The target was the carrier domain of mitochondrial acyl carrier protein 2 from Arabidopsis thaliana.

Target sequence: SEVTDRVLSVVKNFQKVDPSKVTPKANFQNDLGLDSLDSVEVVMALEEEFGFEIPDNEADKIQSIDLAVDFIASHP

Starting binder sequence: SPEAIVRGVILRNLERVRREGSAAAQQAMVQATLDAVRAHPAMIDTAIDFLGELLEERRGRPESFTYQGLHKTRRALRIVRLILAQ

This is the structural model for those sequences.
């Protein structure tokens, strides 16, 4: 989907991330080797891409690409 | 001291945001502050409080690049704190 493609693009642009490991279900820590601080930076980059602010108590739960896509796709 | 290091990172990057006036400078500030807290994890509450003070000083200009940069940076740290509390 368009949302999935844009999320994949944002994550692939991270310097620490091997783009070949970025798949639609990749877990930030387990699959991409990102720590907790990196995952917050990724979520903030997604907010910039999509133009809205994710509530803090939702942002802290977004630890994978599919969770990010699910949240963004369901956002009004 | 770790506190001086973290405050210095915040202030240096806030000046860059003021000077450049761009979203890119704001994101660089977030990244640099997260890196400083990664190196000094005990300073996370201190950093959040300091950012709050800087935000309060600027509450008359919420549209400014510096206010936005401070807001983004404080949010990033608060979200990190939530993650670490779980």
């Amino acid at each position: 989907s368009e949302v999935t493609d844009r999320v994949l693009s944002v994550v692939k642009n991270f310097q620490k991330v091997d783009p070949s490991k970025v798949t639609p279900k990749a877990n930030f820590q387990n699959d991409l080797g990102l720590d907790s601080l990196d995952s917050v930076e990724v979520v903030m980059a997604l907010e910039e891409e999509f133009g809205f602010e994710i509530p803090d108590n939702e942002a802290d739960k977004i630890q994978s690409i599919d969770l990010a896509v699910d949240f963004i796709a369901s956002h009004p | 001291s770790p506190e001086a290091i973290v405050r210095g990172v915040i202030l240096r990057n806030l000046e860059r945001v003021r000077r450049e006036g761009s979203a890119a400078a704001q994101q660089a500030m977030v990244q640099a502050t997260l890196d400083a807290v990664r190196a000094h994890p005990a300073m996370i509450d201190t950093a959040i409080d300091f950012l709050g003070e800087l935000l309060e000083e600027r509450r008359g200009r919420p549209e400014s690049f510096t206010y936005q940069g401070l807001h983004k940076t404080r949010r990033a740290l608060r979200i990190v704190r939530l993650i670490l509390a779980q």

All structures and binding effects described here were computed, not measured.

## Variant 1: position 80

The binder's valine 80, which rested against target Leu37 and Val40, was changed to methionine. Predicted affinity decreased sharply, and the starting design remained the current lead. The variant could not be placed reliably on the target, so a clash from the longer side chain was only a possible explanation.

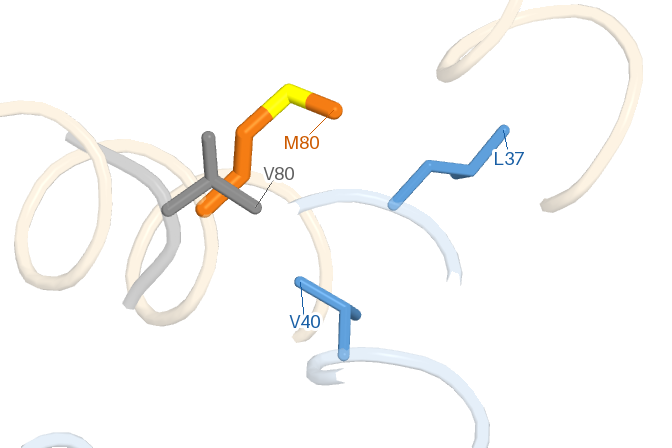
Valine 80 to methionine beside target Leu37 and Val40, with the old side chain gray, the new one orange and target residues blue. In every panel, a dashed line is a polar contact in that particular model; the discussion ignores those that don't recur across predictions.

## Variant 2: position 71

Histidine 71, which grazed target Glu53, was changed to lysine. Predicted affinity was essentially unchanged, and the change was dropped. Lys71 found no stable partner, suggesting that a positive charge near an acid does not guarantee a salt bridge.

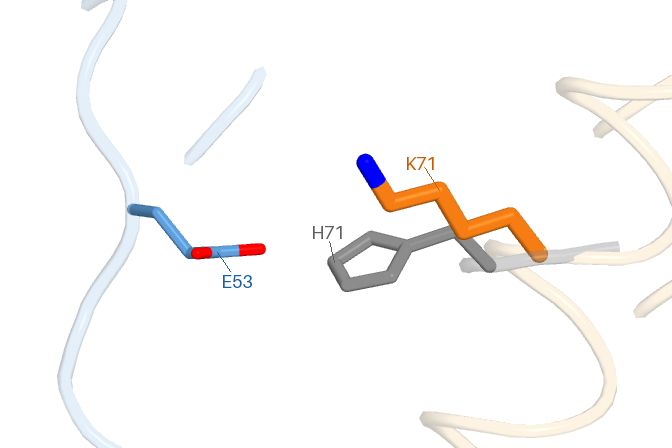
Histidine 71 to lysine, with target Glu53.

## Variant 3: positions 31, 34 and 45

This variant changed glutamine 31 to asparagine, leucine 34 to glutamine and aspartate 45 to asparagine. Gln31 had touched target Glu41, Leu34 had touched target Leu37 and Glu41, and Asp45 had no regular contact.

The modelled interface neither improved nor deteriorated, so the current lead stood. The shorter Asn31 scarcely reached target Glu41, while Gln34 kept both of leucine's partners, so position 34 seemed not to require a large hydrophobic group.

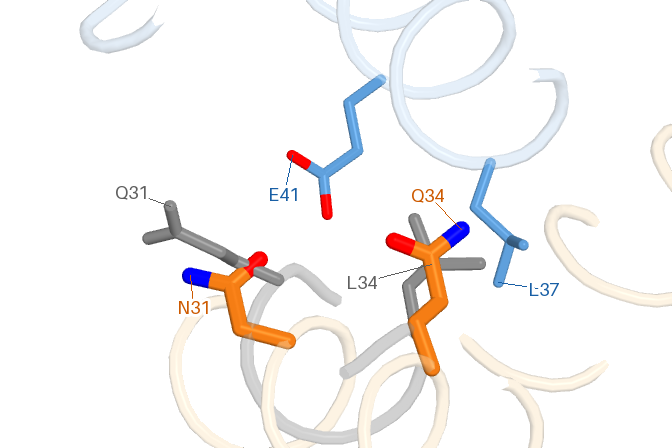
Leucine 34 to glutamine and glutamine 31 to asparagine, with target Leu37 and Glu41.

## Variant 4: position 30

Valine 30, in the binder's second helix and without a lasting target contact, was changed to arginine. Predicted affinity increased, and this variant became the current lead.

Arg30 lay against target Glu41 and Met44 and formed salt bridges with target Glu41 and Glu48. Its length and charge probably let it engage acids that valine could not. This apparently outweighed the loss of binder Gln31's contact with Glu41 and binder Lys72's contacts with Met44 and Glu48.

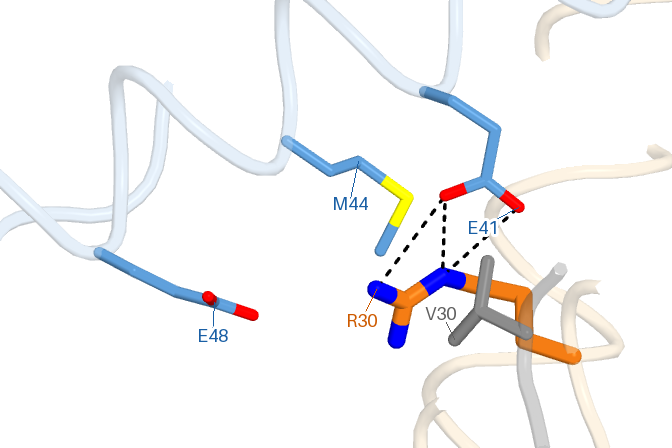
Valine 30 to arginine, with target Glu41, Met44 and Glu48.

## Variant 5: positions 8 and 30

Glycine 8 was changed to arginine, and arginine 30 to leucine. Gly8 had been off the interface, while Arg30 had engaged target Glu41, Met44 and Glu48.

The variant was expected to bind about as well as the current lead and was not kept. Neither new residue held a target contact, but binder Gln27 and Gln31 hydrogen-bonded to target Glu41, and binder Lys72 returned to target Met44. These neighbours may have compensated for the missing arginine.

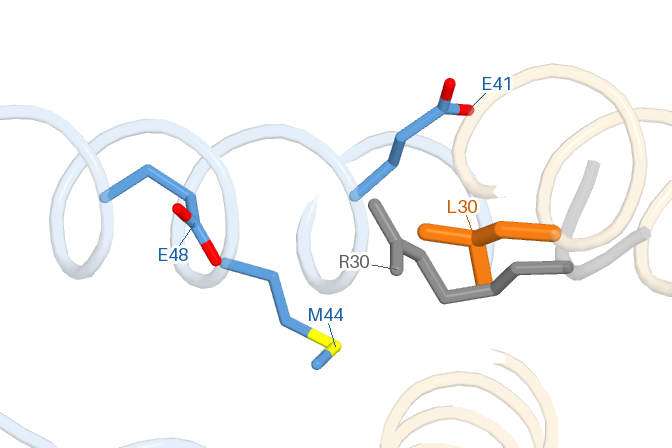
Arginine 30 to leucine, with target Glu41, Met44 and Glu48.

## Variant 6: positions 34 and 80

The changes were leucine 34 to alanine and valine 80 to histidine. Both old residues had touched target Leu37, with Leu34 also meeting target Glu41 and Val80 meeting target Val40.

The pair was predicted to strengthen binding greatly and was carried forward. His80 hydrogen-bonded to target Ser36, and both new residues stayed against Leu37. Binder Ile83 also reached Ser36, Lys72 regained target Met44 and Arg78 paired with target Asp56, although Arg30 lost target Glu48. A polar partner for Ser36 and less bulk beside Leu37 may have let the helices settle better, but neither change was tested alone.

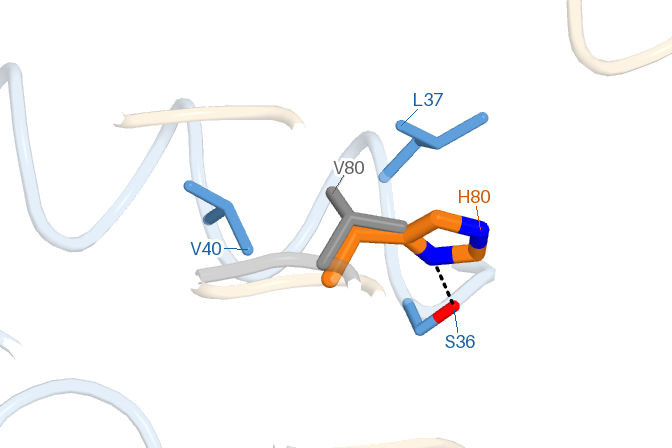
Valine 80 to histidine, with target Ser36, Leu37 and Val40.

## Variant 7: positions 30, 42 and 72

Arginine 30 was changed to methionine, alanine 42 to lysine and lysine 72 to arginine. Arg30 had paired with target Glu41 and, like Lys72, touched target Met44. Ala42 sat in a loop off the interface.

The modelled interface deteriorated markedly, and the variant was set aside. Met30 kept Met44 but lost Glu41, and binder Arg78 lost target Asp56. New salt bridges from Arg72 to target Glu48 and binder Arg38 to Glu41 did not compensate. Losing the charge at position 30 may have contributed, though variant 5 had tolerated that, so the cause stayed uncertain.

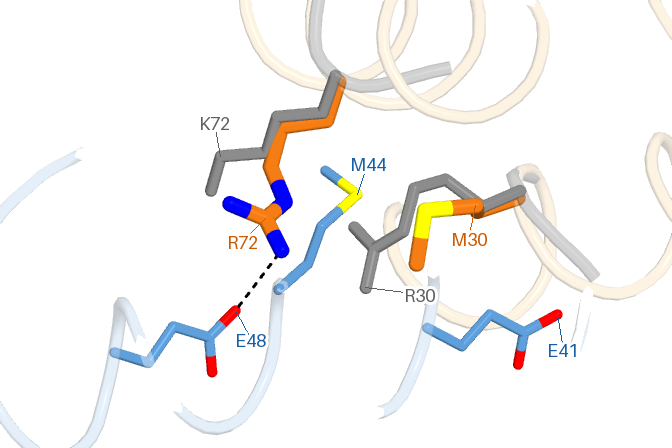
Arginine 30 to methionine and lysine 72 to arginine, with target Glu41, Met44 and Glu48.

## Variant 8: position 75

Arginine 75, in the binder's fourth helix, was changed to lysine. On the target, it had formed salt bridges with Glu47 and Asp56, touched Glu53 and hydrogen-bonded to the Ile54 backbone.

Predicted affinity held level, and the current lead kept its arginine. Lys75 retained the backbone bond and paired with target Glu47 and Glu53, suggesting that either long, positive side chain suited this acidic patch.

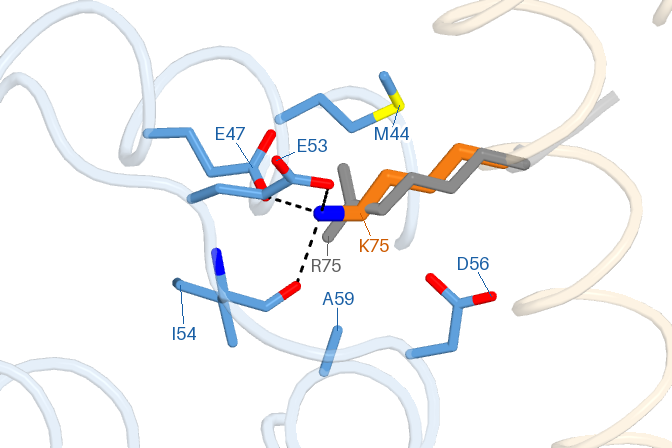
Arginine 75 to lysine, with target Glu47, Glu53, Ile54 and Asp56.

## Variant 9: position 82

Leucine 82, which lay against target Asp56 and Asp60, was changed to lysine. This had little effect on predicted binding and was not retained. Lys82 formed a salt bridge with Asp60 while binder Arg78 lost its bridge to Asp56, so gain and loss may have cancelled.

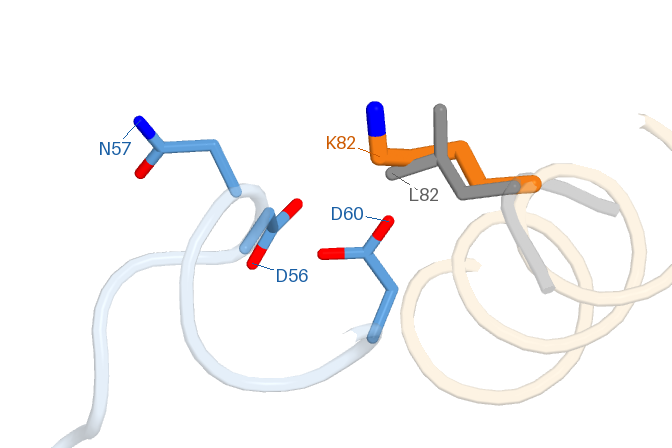
Leucine 82 to lysine, with target Asp56, Asn57 and Asp60.

## Variant 10: position 8

Glycine 8, in the binder's first helix and away from the target, was changed to alanine. Predicted affinity stayed about the same, leaving the current lead in place. Ala8 was also out of reach of the target, which probably explained the indifference.

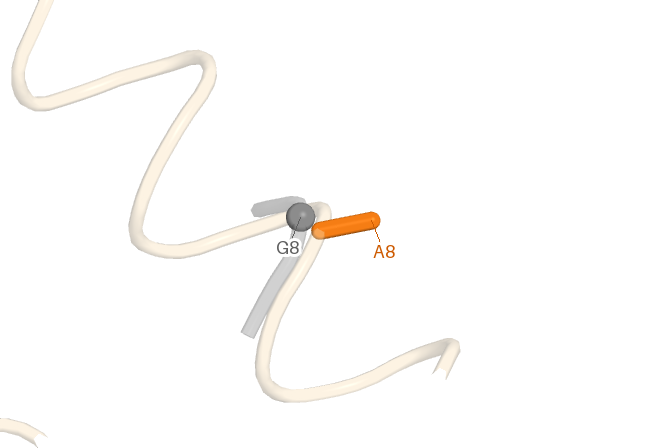
Glycine 8 to alanine, with no target residue near enough to draw.

## Variant 11: positions 34, 80 and 86

This variant changed alanine 34 to lysine, histidine 80 to isoleucine and glutamine 86 to lysine. Ala34 and His80 had touched target Leu37, while His80 and Gln86 had hydrogen-bonded to target Ser36 and Asp60, respectively.

It was expected to be a much weaker binder and was dropped. Lys34 formed salt bridges with target Asp38 and Glu41, and Lys86 with Asp60. Ile80 touched target Leu37 and Val40, but its side chain could not hydrogen-bond to Ser36. That loss, perhaps with renewed bulk at position 34, may have outweighed the added charge pairs.

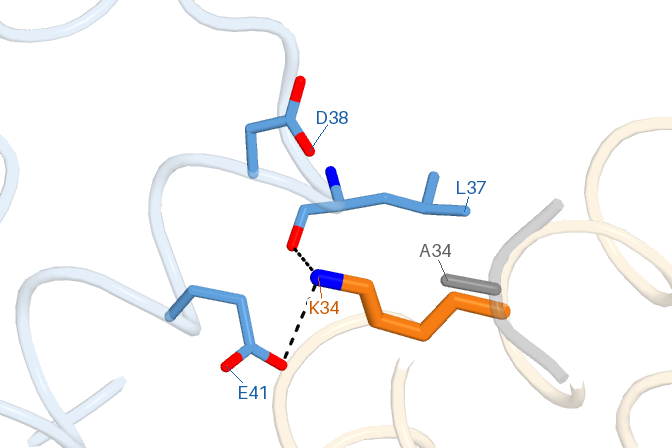
Alanine 34 to lysine, with target Leu37, Asp38 and Glu41.

## Variant 12: positions 16, 28 and 80

Arginine 16 was changed to leucine, alanine 28 to isoleucine and histidine 80 to leucine. Only His80 had consistently contacted the target, at Ser36 and Leu37.

Predicted affinity decreased, and the current lead stood. Leu80 touched Ser36 without a hydrogen bond, binder Arg30 lost target Met44, and binder Arg38 lost target Leu37. Because Leu16 and Ile28 remained off the interface, replacing histidine was the likeliest cause, though it was not isolated.

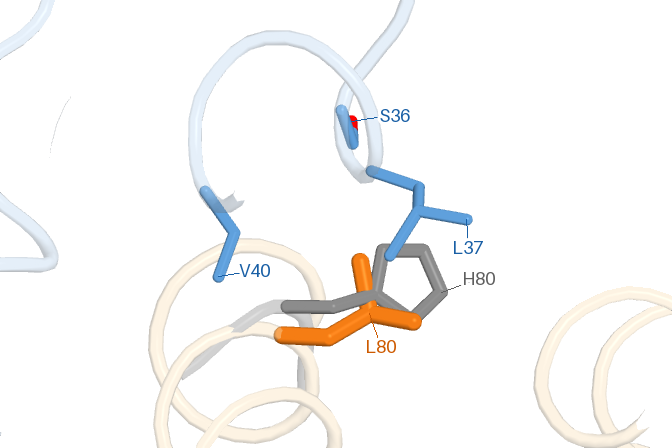
Histidine 80 to leucine, with target Ser36, Leu37 and Val40.

## Variant 13: positions 38, 72 and 79

The changes were arginine 38 to tryptophan, lysine 72 to arginine and isoleucine 79 to lysine. Binder Arg38 had paired with target Asp35 and Asp38 and touched Leu37, close to the target's similarly charged Lys16. Lys72 had touched target Met44, and Ile79 had nestled among target Val40, Asp56, Ala59 and Asp60.

Together they were predicted to weaken binding severely, and none was kept. No dependable binding arrangement emerged. Removing Arg38's salt bridges and putting a charge against Val40 and Ala59 were both plausible causes. Arg72, also present in variant 7, could not be excluded.

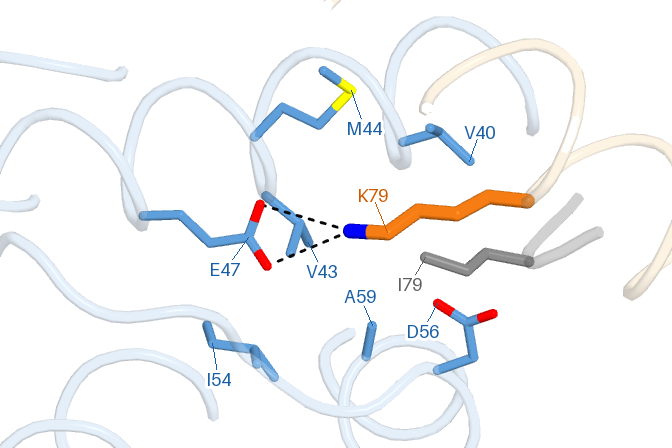
Isoleucine 79 to lysine, with surrounding target residues including Val40, Asp56 and Ala59.

## Variant 14: positions 71, 75 and 84

Histidine 71 was changed to arginine, arginine 75 to lysine and leucine 84 to isoleucine. His71 had brushed target Glu53, Arg75 had engaged target Glu47, Glu53, Ile54 and Asp56, and Leu84 had just reached target Ser36.

The modelled interface improved slightly, making this the current lead. Binder Arg71, Lys72 and Lys75 all formed salt bridges with Glu53, and Lys75 kept Glu47 and the Ile54 backbone. Ile84 remained marginal. The positive cluster around Glu53 may have supplied the small gain, since Lys75 alone had made no difference.

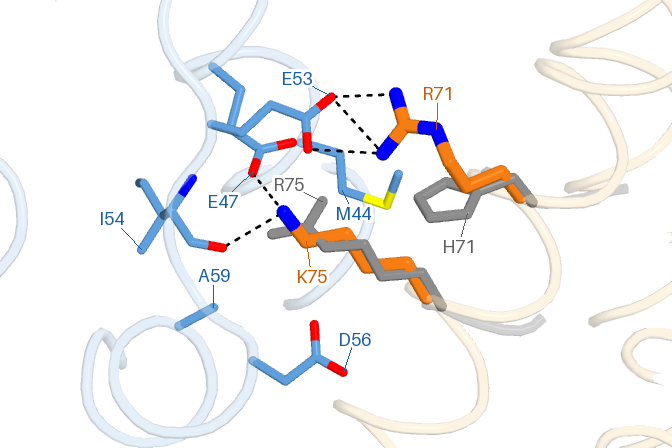
Arginine 75 to lysine and histidine 71 to arginine, with target Glu47, Glu53, Ile54 and Asp56.

## Variant 15: positions 61, 71 and 74

This variant changed arginine 61 to glutamate, arginine 71 to aspartate and arginine 74 to glutamine. Only Arg71 had a stable partner, target Glu53.

It was expected to be a weaker binder and was not adopted. None of the new residues engaged the target, and binder Lys72 and Lys75 also lost their bridges to Glu53. Since other residues at position 71 had done nearly as well without a bridge, the shift toward negative charge against an acidic surface probably mattered more than that single contact.

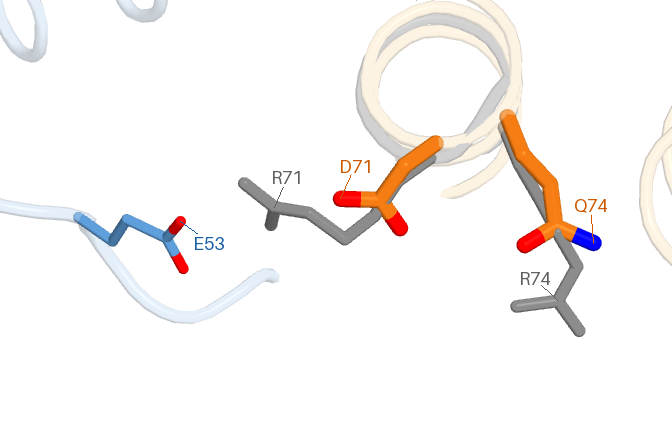
Arginine 71 to aspartate and arginine 74 to glutamine, with target Glu53.

## Variant 16: positions 79, 82 and 84

Isoleucine 79 was changed to tryptophan, leucine 82 to histidine and isoleucine 84 to serine. Ile79 had covered target Val40 and Ala59 and shared target Asp56 and Asp60 with Leu82. Ile84 had skimmed target Ser36.

Predicted affinity decreased steeply, so the current lead was retained. Trp79 reached target Val43 and hydrogen-bonded to Asp56, and His82 hydrogen-bonded to Asp60. However, binder Lys72, Lys75 and Ile83 lost target Glu53, the Ile54 backbone and Ser36, respectively. The bulky tryptophan may have displaced the fourth helix, although the other changes could have contributed.

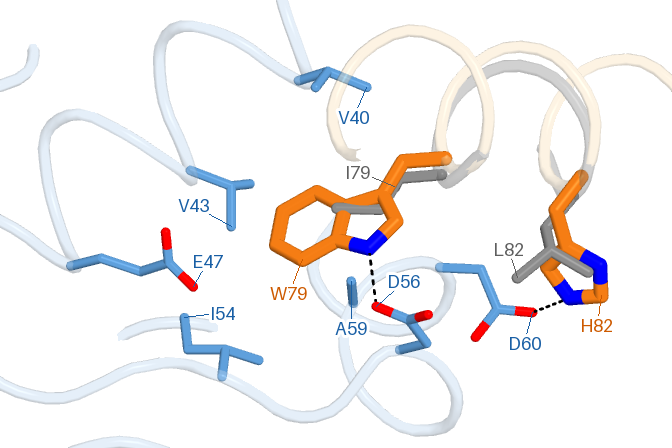
Isoleucine 79 to tryptophan and leucine 82 to histidine, with target Val40, Val43, Asp56, Ala59 and Asp60.

## Variant 17: positions 76 and 86

Alanine 76 was changed to methionine, and glutamine 86 to tyrosine. Ala76 had lightly touched target Val40, Glu41 and Met44, and Gln86 had hydrogen-bonded to target Asp60.

Predicted binding was about the same, and neither change was kept. Met76 pressed against target Leu37, Val40, Glu41 and Met44, whereas Tyr86 held no contact. Better packing may have offset the lost hydrogen bond, or both may have mattered little.

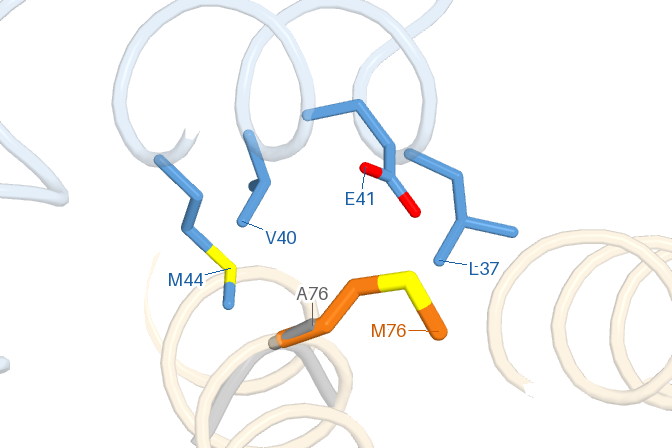
Alanine 76 to methionine, with target Leu37, Val40, Glu41 and Met44.

## The resulting design

Variant 14 was the best overall and was expected to be a far stronger binder than the starting design. It carried valine 30 to arginine, leucine 34 to alanine, histidine 71 to arginine, arginine 75 to lysine, valine 80 to histidine and leucine 84 to isoleucine.

Final binder sequence: SPEAIVRGVILRNLERVRREGSAAAQQAMRQATADAVRAHPAMIDTAIDFLGELLEERRGRPESFTYQGLRKTRKALRIHRLIIAQ

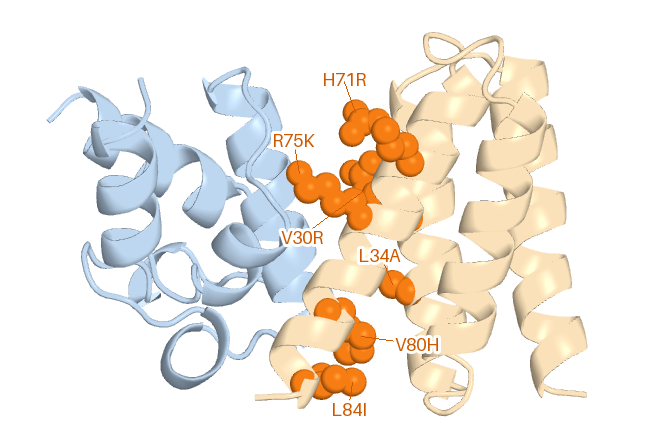
The final complex, with the target pale blue, the binder pale orange and side chains that differ from the start as orange spheres.

## What this target wants from a binder

The predictions favored long, positive side chains facing the target's acids. On the binder's second helix, Arg30 met target Glu41, and Arg38 met target Asp35 and Asp38. On the fourth, Arg71, Lys72 and Lys75 gathered around target Glu53, and Arg78 met target Asp56. Either lysine or arginine at position 75 reached target Glu47 and the Ile54 backbone.

Near target Ser36, Leu37 and Val40, fit appeared to matter more than charge. The largest predicted gain came from a small alanine at binder position 34 together with a hydrogen-bonding histidine at 80. Aliphatic residues at 79, 82 and 83 supplied packing, with Ile79 over target Val40 and Ala59, although position 82 also accepted lysine.

The predictions argued against methionine at position 80 and against combinations that replaced His80 with an aliphatic residue, put lysine or tryptophan at 79, or made the region around 71 more negative. Extra salt bridges were no guarantee of higher predicted affinity, particularly when existing hydrogen bonds or packing were lost along the way.